# Side-chain preferences at a nanobody interface with HapK

The target is HapK, a REDY-like protein from the Terrabacteria group. The site addressed here spans a helical surface, a neighbouring strand and the loops beside it.

Target sequence: MPVVFFLNKLRDGVDPDAYEKWIREVDYPTARALPQIKSYVVAKIDGTLDGKPSPYPYIERVEITDLAEYQAALANGEGMEDFFNQWSSFVGESIAVHGEEIE

Starting nanobody (VHH) sequence: EVQLVESGGRLVRTGGSLRLSCAASGRDPFINVRGWFRQAPGKEREVVAAIIEIFVRKWHADFVKGRFTISRDNAKNTVYLQMNSLKPEDTAVYYCAAGSVGTREDDFKYWGQGTQVTVSS

Backbone model:
Amino acid sequence: MPVVFFLNKLRDGVDPDAYEKWIREVDYPTARALPQIKSYVVAKIDGTLDGKPSPYPYIERVEITDLAEYQAALANGEGMEDFFNQWSSFVGESIAVHGEEIE
Amino acid sequence: EVQLVESGGRLVRTGGSLRLSCAASGRDPFINVRGWFRQAPGKEREVVAAIIEIFVRKWHADFVKGRFTISRDNAKNTVYLQMNSLKPEDTAVYYCAAGSVGTREDDFKYWGQGTQVTVSS
């Protein structure tokens, strides 16, 4: 099953509650409207198992139909420029990786 | 680590065209944006155009829309700035840059040394 993960840090000064509200009101509806995305969840990471702050406070898991189809939808989709501008107003650093889930 | 090398800056006449190149070497998994900035004498450095590599999306500043186009050659790991309909006001040192997820100067971690573009009347 093809997947993409984003390991994210918020910009300095961004309110986490505002980002999470944006996820619920904008991010999730946008993802649900794309046929190339089968499932999309964002996990808020409370910390490392040894009790320290996580280097990535938020992790996105995107289950996709196909990497090239997913990338084309983001590159060419109507409203995706505005979506990226909004996302990047919250997220200041990201590592994006893709692969296959082992079943 | 990423190293960036610009090329292609030169003297051109008003109304002319020029293509700048920015070759990248090395690797940093936090880099998702490649961009062009410019700095004219006595002015602050300003973003001209950017490409978000993981989404293959392009952004251009309003003052260059319709005249400049950013593009990418994945095989060469090179980003270009096609500059058309050049004006004397475009005279500046042009820098390529690589950064995390935004288009503001503070979002860019790696910088080239710059290439001079001069637009004559």

In the starting model, the binder's CDR1 lies along the target strand around Ser94 and Ile95, CDR2 covers the helical surface from Leu74 to Trp87, and CDR3 reaches Gly92 and the loop residue Arg11. All structures and effects are computed, by comparing predicted interfaces, and none is measured. Each step mutates the incumbent, the best binder design so far, and is judged against it.

## Polar positions across the binding loops

The first step, N32G+D107K, replaces Asn32, which hydrogen-bonds to the backbone of target Ser94, and Asp107, which forms a salt bridge with target Arg11. The pair appears highly detrimental to predicted binding and is discarded. The variant cannot be placed reliably on HapK. Glycine has no side chain to make the bond and lysine could repel Arg11, but their effects cannot be separated.

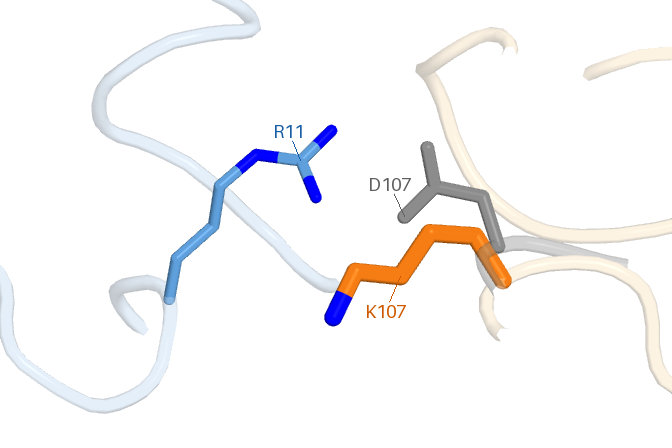
D107K beside target Arg11, with the variant laid onto the earlier pose, the old side chain in gray, the new in orange and the target in blue. Each close-up shows one of several predicted models, with close polar atoms joined by dashes; some don't hold up in repeat predictions, and the text doesn't count them.

E53S changes a CDR2 glutamate that has no persistent partner on the target. Our calculations indicate that it favors complex formation, and the variant becomes the incumbent. Ser53 also lacks a steady partner, and binder Ser100 loses its hydrogen bond to the backbone of target Gly92, so the contacts do not explain the gain.

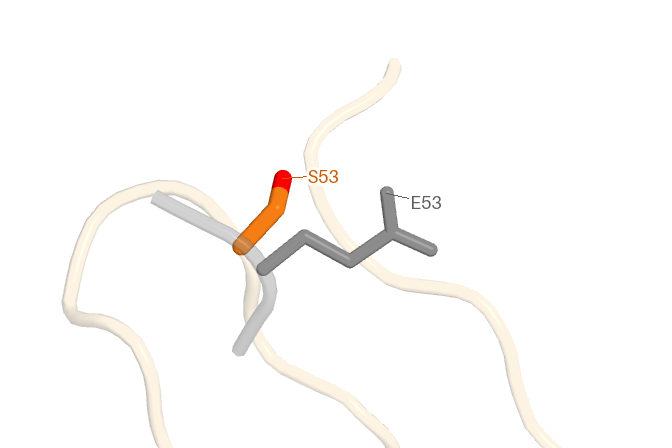
E53S, with no target residue near enough to be drawn.

N32E alters the asparagine bonded to the backbone of target Ser94. The variant's predicted binding falls far below the incumbent's. Glu32 only grazes target Ser94 and Ala96, and binder Pro29, Phe30 and Val56 lose their respective contacts with target Ile95, Ser94 and Ala75. A carboxylate cannot donate a hydrogen bond as an amide can, which may loosen CDR1 from the strand.

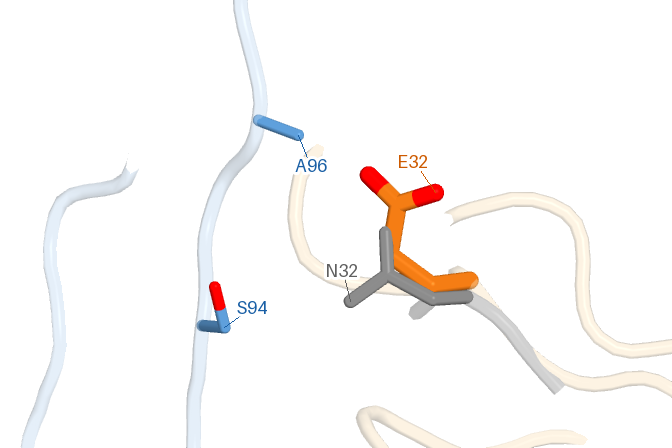
N32E with target Ser94 and Ala96.

## The helical surface and its aromatic patch

V56N puts an amide in place of a valine resting against target Gln71 and Ala75. It appears inconsequential for predicted binding and is not kept. Asn56 still meets Ala75, suggesting that this position does not require a hydrophobic side chain.

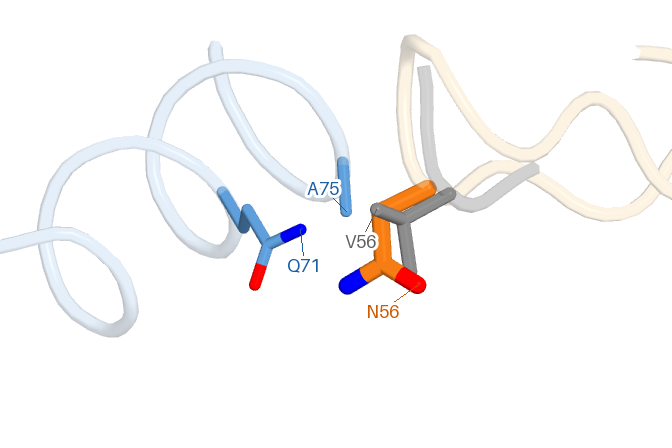
V56N with target Gln71 and Ala75.

V101L lengthens a CDR3 side chain seated against target Trp87 and Gly92. The calculations indicate that it disfavors complex formation. Leu101 contacts target Phe84, Trp87, Val91 and Glu93, and its backbone bonds to Arg11, while binder Ser100 switches its hydrogen bond from the backbone of target Ser94 to that of Gly92. Leucine's shape may seat the loop less well, although the contacts alone do not explain the loss.

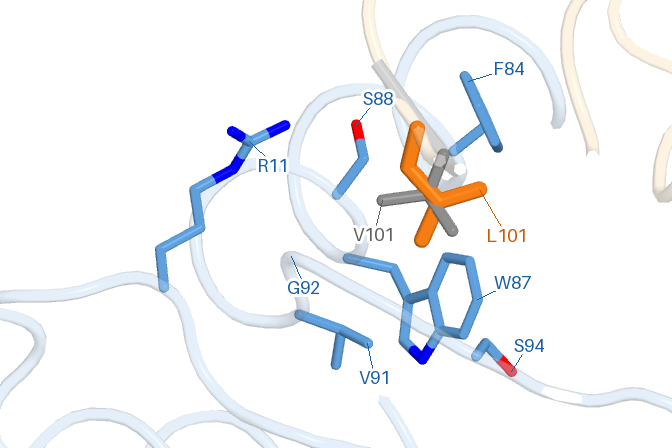
V101L among target Arg11, Phe84, Trp87, Val91 and Gly92.

F55V removes a ring that lies against target Leu74, Phe83, Phe84 and Trp87. The variant's modelled binding parallels that of the incumbent, which is retained. Val55 reaches only Phe84, and binder Val56 loses contact with target Ala75. A smaller nonpolar group apparently suffices on this hydrophobic patch.

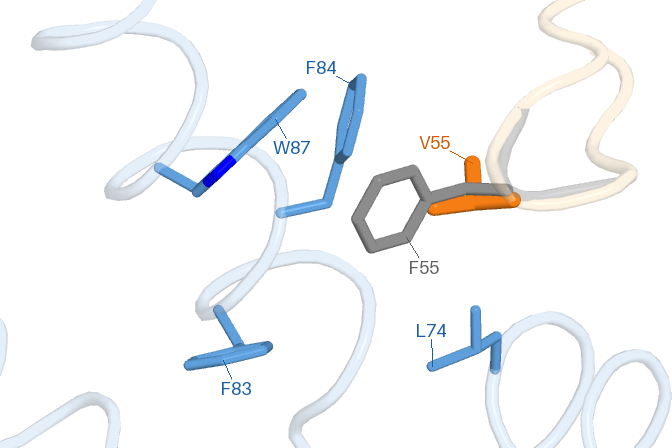
F55V with target Leu74, Phe83, Phe84 and Trp87.

F55E+R104D replaces the same ring together with Arg104, whose positive charge sits near target Arg11. The combination appears detrimental to predicted binding. Glu55 touches target Leu74 and Phe84, Asp104 has no lasting partner, and binder Arg57 loses its hydrogen bonds to the backbone of target Leu74 and Ala75. Placing a charge on a hydrophobic patch is a plausible cost, but neither mutation is tested alone.

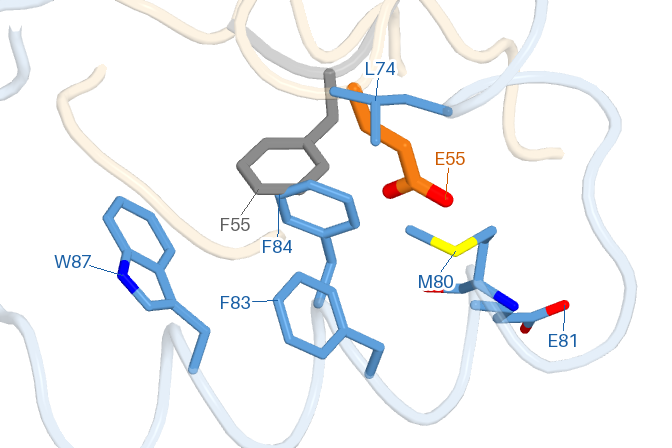
F55E with target Leu74, Met80, Glu81, Phe83, Phe84 and Trp87.

V56I+R57K makes two conservative exchanges. Val56 contacts target Gln71 and Ala75, while Arg57 bonds to the backbone of target Leu74 and Ala75 and lies against Ala75, Met80 and Glu81. Our calculations indicate that the pair disfavors complex formation. Ile56 keeps only Gln71, and Lys57 forms a salt bridge with Glu81 but lacks the backbone bonds. Arginine's broad guanidinium group may suit this backbone better than an amine does, though the isoleucine could also contribute.

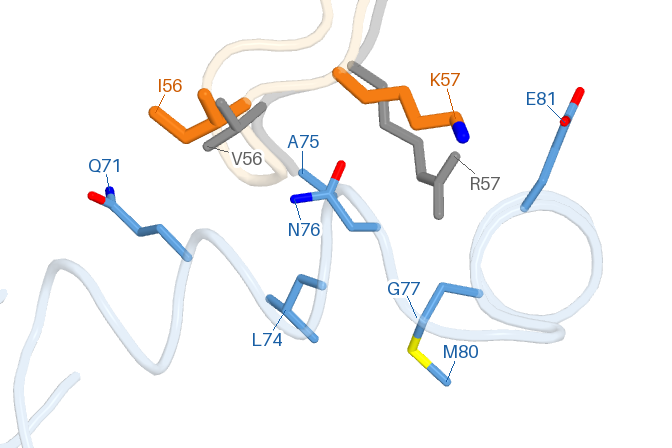
V56I+R57K with target Gln71, Leu74, Ala75, Met80 and Glu81.

## The strand and the adjoining helices

F30T+S100L alters Phe30, which covers target Tyr56, Glu93, Ser94 and Ile95, and Ser100, which touches target Glu93 and bonds to the Ser94 backbone. In predicted binding the variant far outperforms the incumbent and replaces it, so both mutations join E53S. Thr30 rests against Glu93 and Ile95, while Leu100 merely brushes Gly92 and Glu93. These sparser contacts do not explain the gain. A compact, β-branched threonine may fit the strand better than a bulky ring, but this step alone cannot assign the credit.

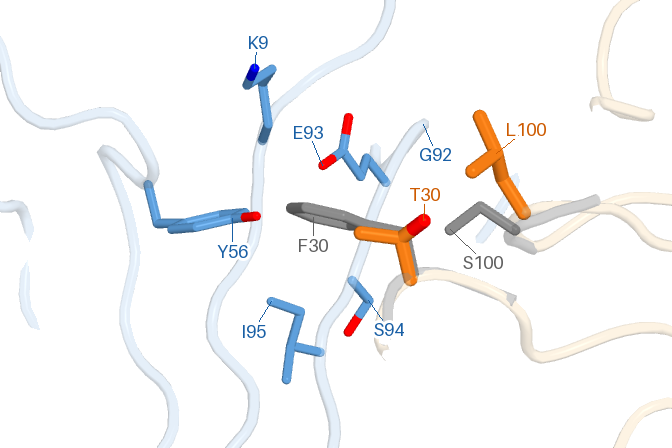
F30T+S100L with target Tyr56 and the strand from Gly92 to Ile95.

V101H introduces an imidazole where valine now meets target Trp87, Gly92 and Glu93. It appears inconsequential for computed binding, and valine stays. His101 lies against target Phe84, Trp87 and Ser88, with hydrogen bonds to Ser88 and the backbone of Val91 and Gly92. Contacts also shift in CDR2, which gains target Phe6 and Leu74 at binder Ile54 and Phe55 but loses Ala75 at binder Val56. The new bonds may simply offset the cost of housing a larger residue.

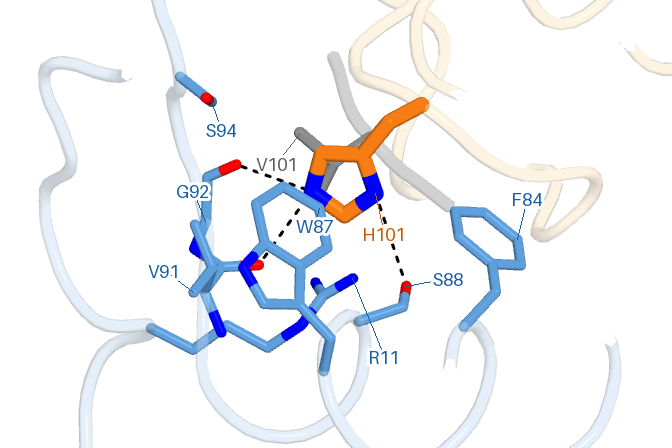
V101H with target Phe84, Trp87, Ser88, Val91 and Gly92.

V56D brings a carboxylate to the valine's place beside target Gln71 and Ala75. The calculations indicate that it disfavors complex formation. Asp56 makes only glancing contact with Ala75. Binder Phe55 trades target Phe83 for Leu74, and binder Ile54 gains target Phe6 and Ala96. Since the similarly sized asparagine is tolerated, charge is the likely problem, as aspartate is costly to desolvate and finds no positive partner here.

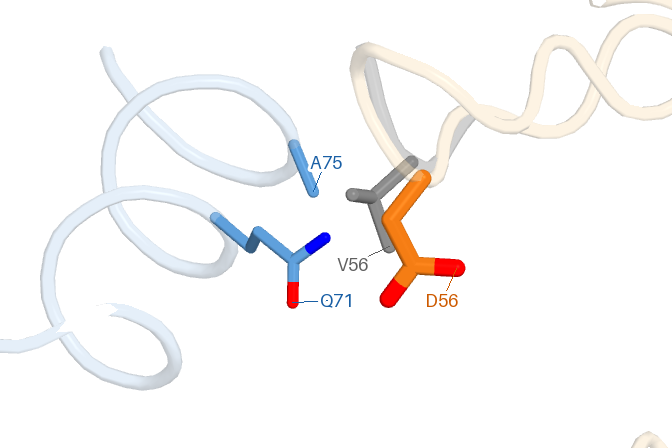
V56D with target Gln71 and Ala75.

## Around the target's Arg11 loop

V101K substitutes a long, cationic side chain for the valine against target Trp87, Gly92 and Glu93. The variant's predicted binding underperforms the incumbent's by a wide margin. Lys101 contacts target Trp87, Ser88, Val91 and Gly92 and bonds to the backbone of Ser88 and Val91, but its charge lies close to target Arg11. CDR2 contacts shift as they do with histidine, which points to repulsion from Arg11 as the probable difference.

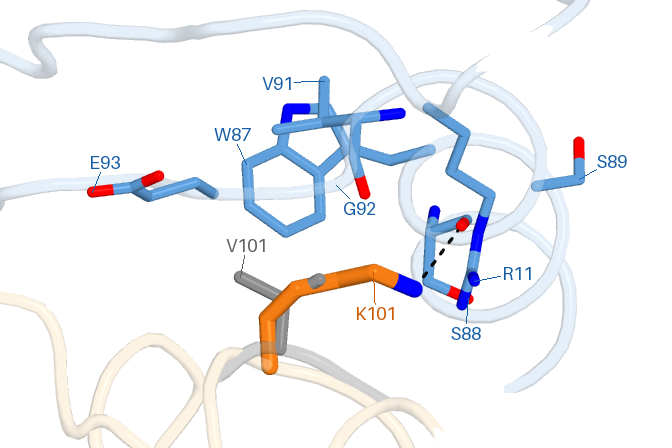
V101K with target Arg11, Trp87, Ser88, Val91 and Gly92.

G102S adds a small polar side chain where glycine scarcely reaches target Arg11. It appears beneficial to predicted binding and is carried into a new incumbent. Ser102 hydrogen-bonds to Arg11, and binder Arg104 now settles against the same residue. A neutral hydrogen-bonding partner seems a good way to engage this arginine without adding positive charge.

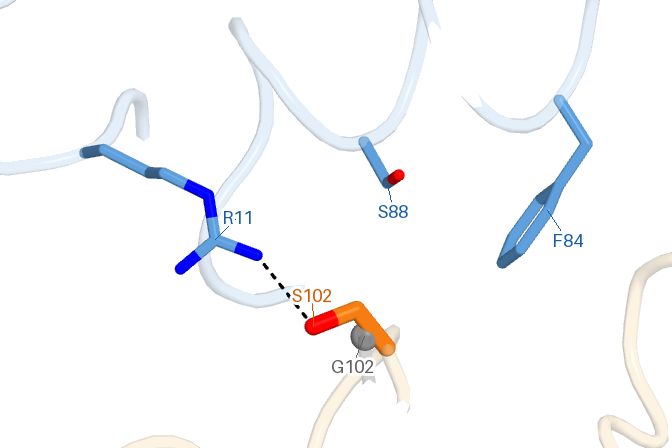
G102S with target Arg11, Phe84 and Ser88.

## Along the strand and the helical rim

L100Y places an aromatic ring where leucine lightly touches target Gly92 and Glu93. Our calculations indicate that it is neutral toward complex formation, and it is not adopted. Tyr100 leans on Glu93 while binder Thr30 loses its contact with that residue, so one interaction may just replace another.

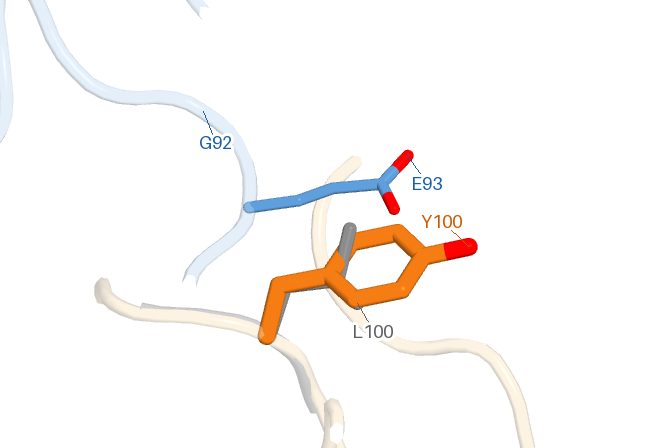
L100Y with target Gly92 and Glu93.

P29Y exchanges the CDR1 proline that sits against target Ile95. The variant's modelled binding parallels the incumbent's, and proline is retained. Tyr29 touches the same isoleucine, and its extra bulk apparently finds nothing further to engage.

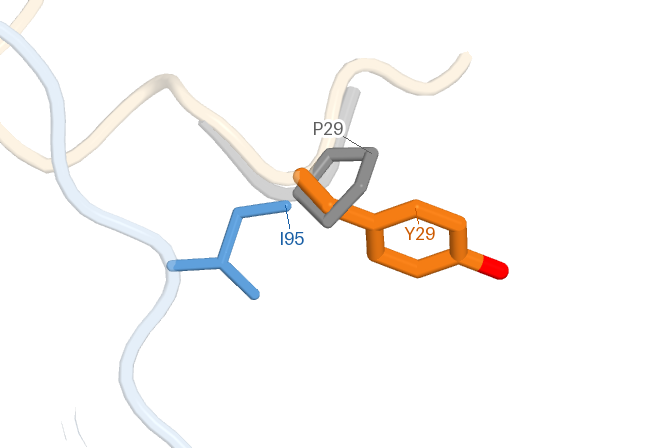
P29Y with target Ile95.

P29A instead trims that proline, again at its contact with target Ile95. The mutation appears inconsequential for predicted binding and is set aside. Ala29 preserves the contact, which suggests that neither proline's rigidity nor side-chain size matters much here.

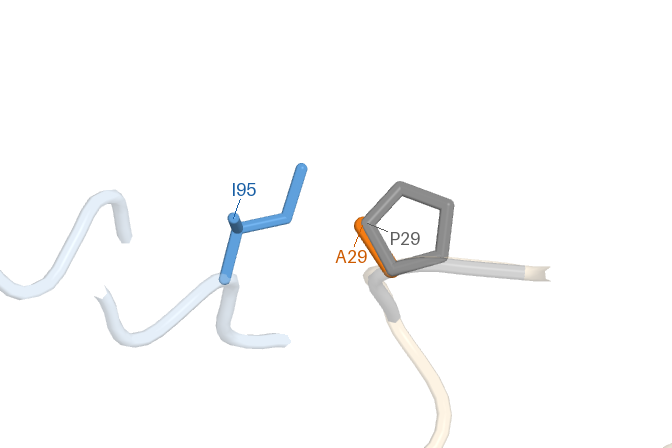
P29A with target Ile95.

V56N returns on the present incumbent, whose valine still lies against target Gln71 and Ala75. The calculations indicate that it is neutral toward complex formation, so valine remains. Asn56 keeps both contacts and bonds to the Gln71 backbone, while binder Arg57 gains contact with target Ala75. The added bond may only repay the cost of desolvating the amide.

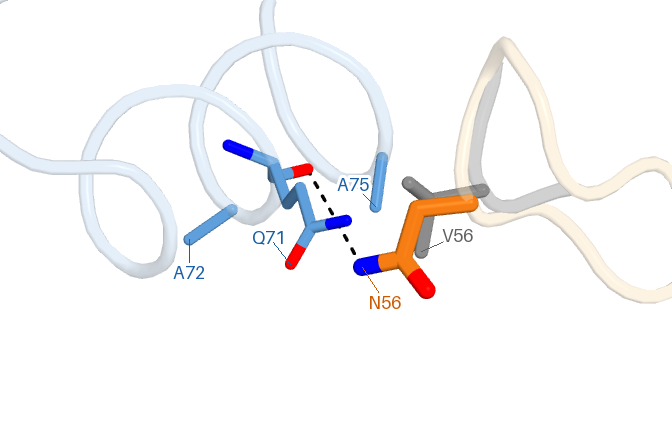
V56N with target Gln71, Ala72 and Ala75.

L100S restores the original serine in place of the leucine skimming target Gly92 and Glu93. The variant's predicted binding matches that of the incumbent, which stands. Ser100 bonds to the Gly92 backbone, and binder Lys109 forms a salt bridge with target Glu93. Because leucine proves dispensable, F30T probably supplies most of the gain from F30T+S100L, although the background now includes G102S and the new polar contacts could mask a loss.

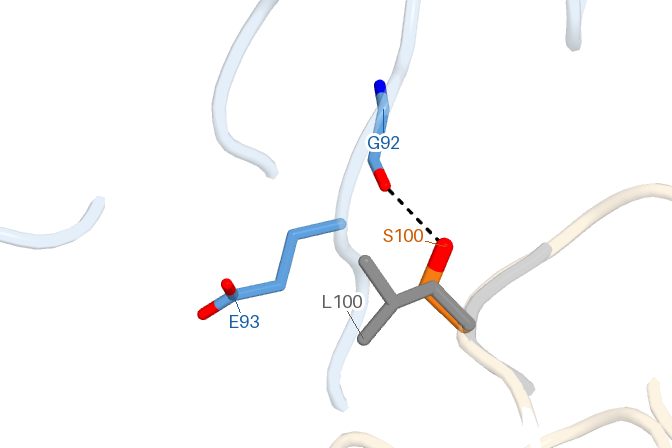
L100S with target Gly92 and Glu93.

N32Y puts a large aromatic residue in place of the asparagine bonded to the backbone of target Ser94. It appears inconsequential for computed binding and is not kept. Tyr32 lies along target Ile95 and Ala96 and bonds to the Ala96 backbone, while binder Ile54 gains contact with target Phe6 and Ala96. Unlike glutamate, tyrosine is neutral and maintains a hydrogen bond to the strand, which may be what this position needs.

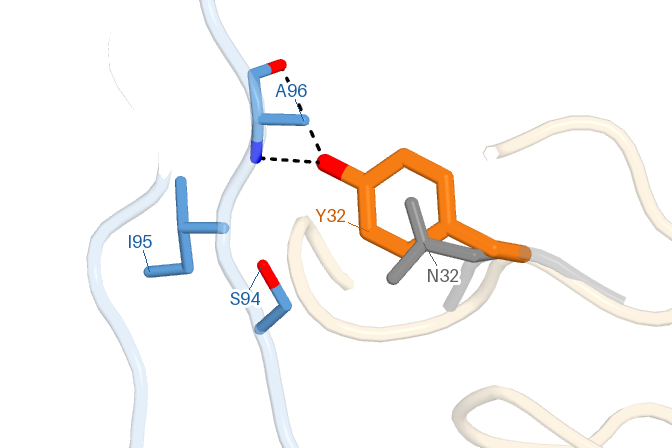
N32Y with target Ser94, Ile95 and Ala96.

## The interface as a whole

The best design overall carries F30T+E53S+S100L+G102S. Its predicted binding is far better than that of the starting nanobody, and its interface is modelled with confidence.

Final sequence: EVQLVESGGRLVRTGGSLRLSCAASGRDPTINVRGWFRQAPGKEREVVAAIISIFVRKWHADFVKGRFTISRDNAKNTVYLQMNSLKPEDTAVYYCAAGLVSTREDDFKYWGQGTQVTVSS

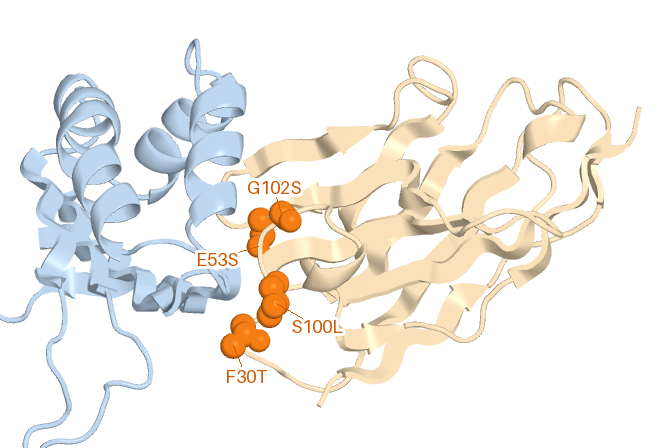
The final complex, with HapK in pale blue, the binder in pale orange and the side chains that differ from the start as orange spheres.

Along the target strand, the predictions favor a neutral side chain at binder position 32 that can hydrogen-bond to the backbone, with asparagine and tyrosine serving about equally. They probably also favor threonine over phenylalanine at position 30, beside target Glu93 and Ile95. Binder positions 29 and 100 accept small and large residues alike.

On the helical surface, the favored designs set binder Ile52, Ile54 and a nonpolar residue at 55 against target Phe84 and Trp87. They have an uncharged valine or asparagine at 56, and they keep Arg57 bonded to the backbone of target Leu74, though the case for arginine rests on a paired mutation. Serine is preferred to glutamate at binder position 53, for reasons the contacts do not reveal.

Near target Arg11, the predictions favor a compact valine at binder position 101, with histidine a tolerated alternative, and a hydrogen-bonding serine at 102, alongside the retained salt bridge from Asp107. They argue against leucine and especially lysine at 101, and against acidic residues at 32, 56 and possibly 55. Additional contacts alone do not reliably improve predicted binding to HapK, which seems to depend more on keeping hydrogen bonds to its backbone and matching charge to each part of the site.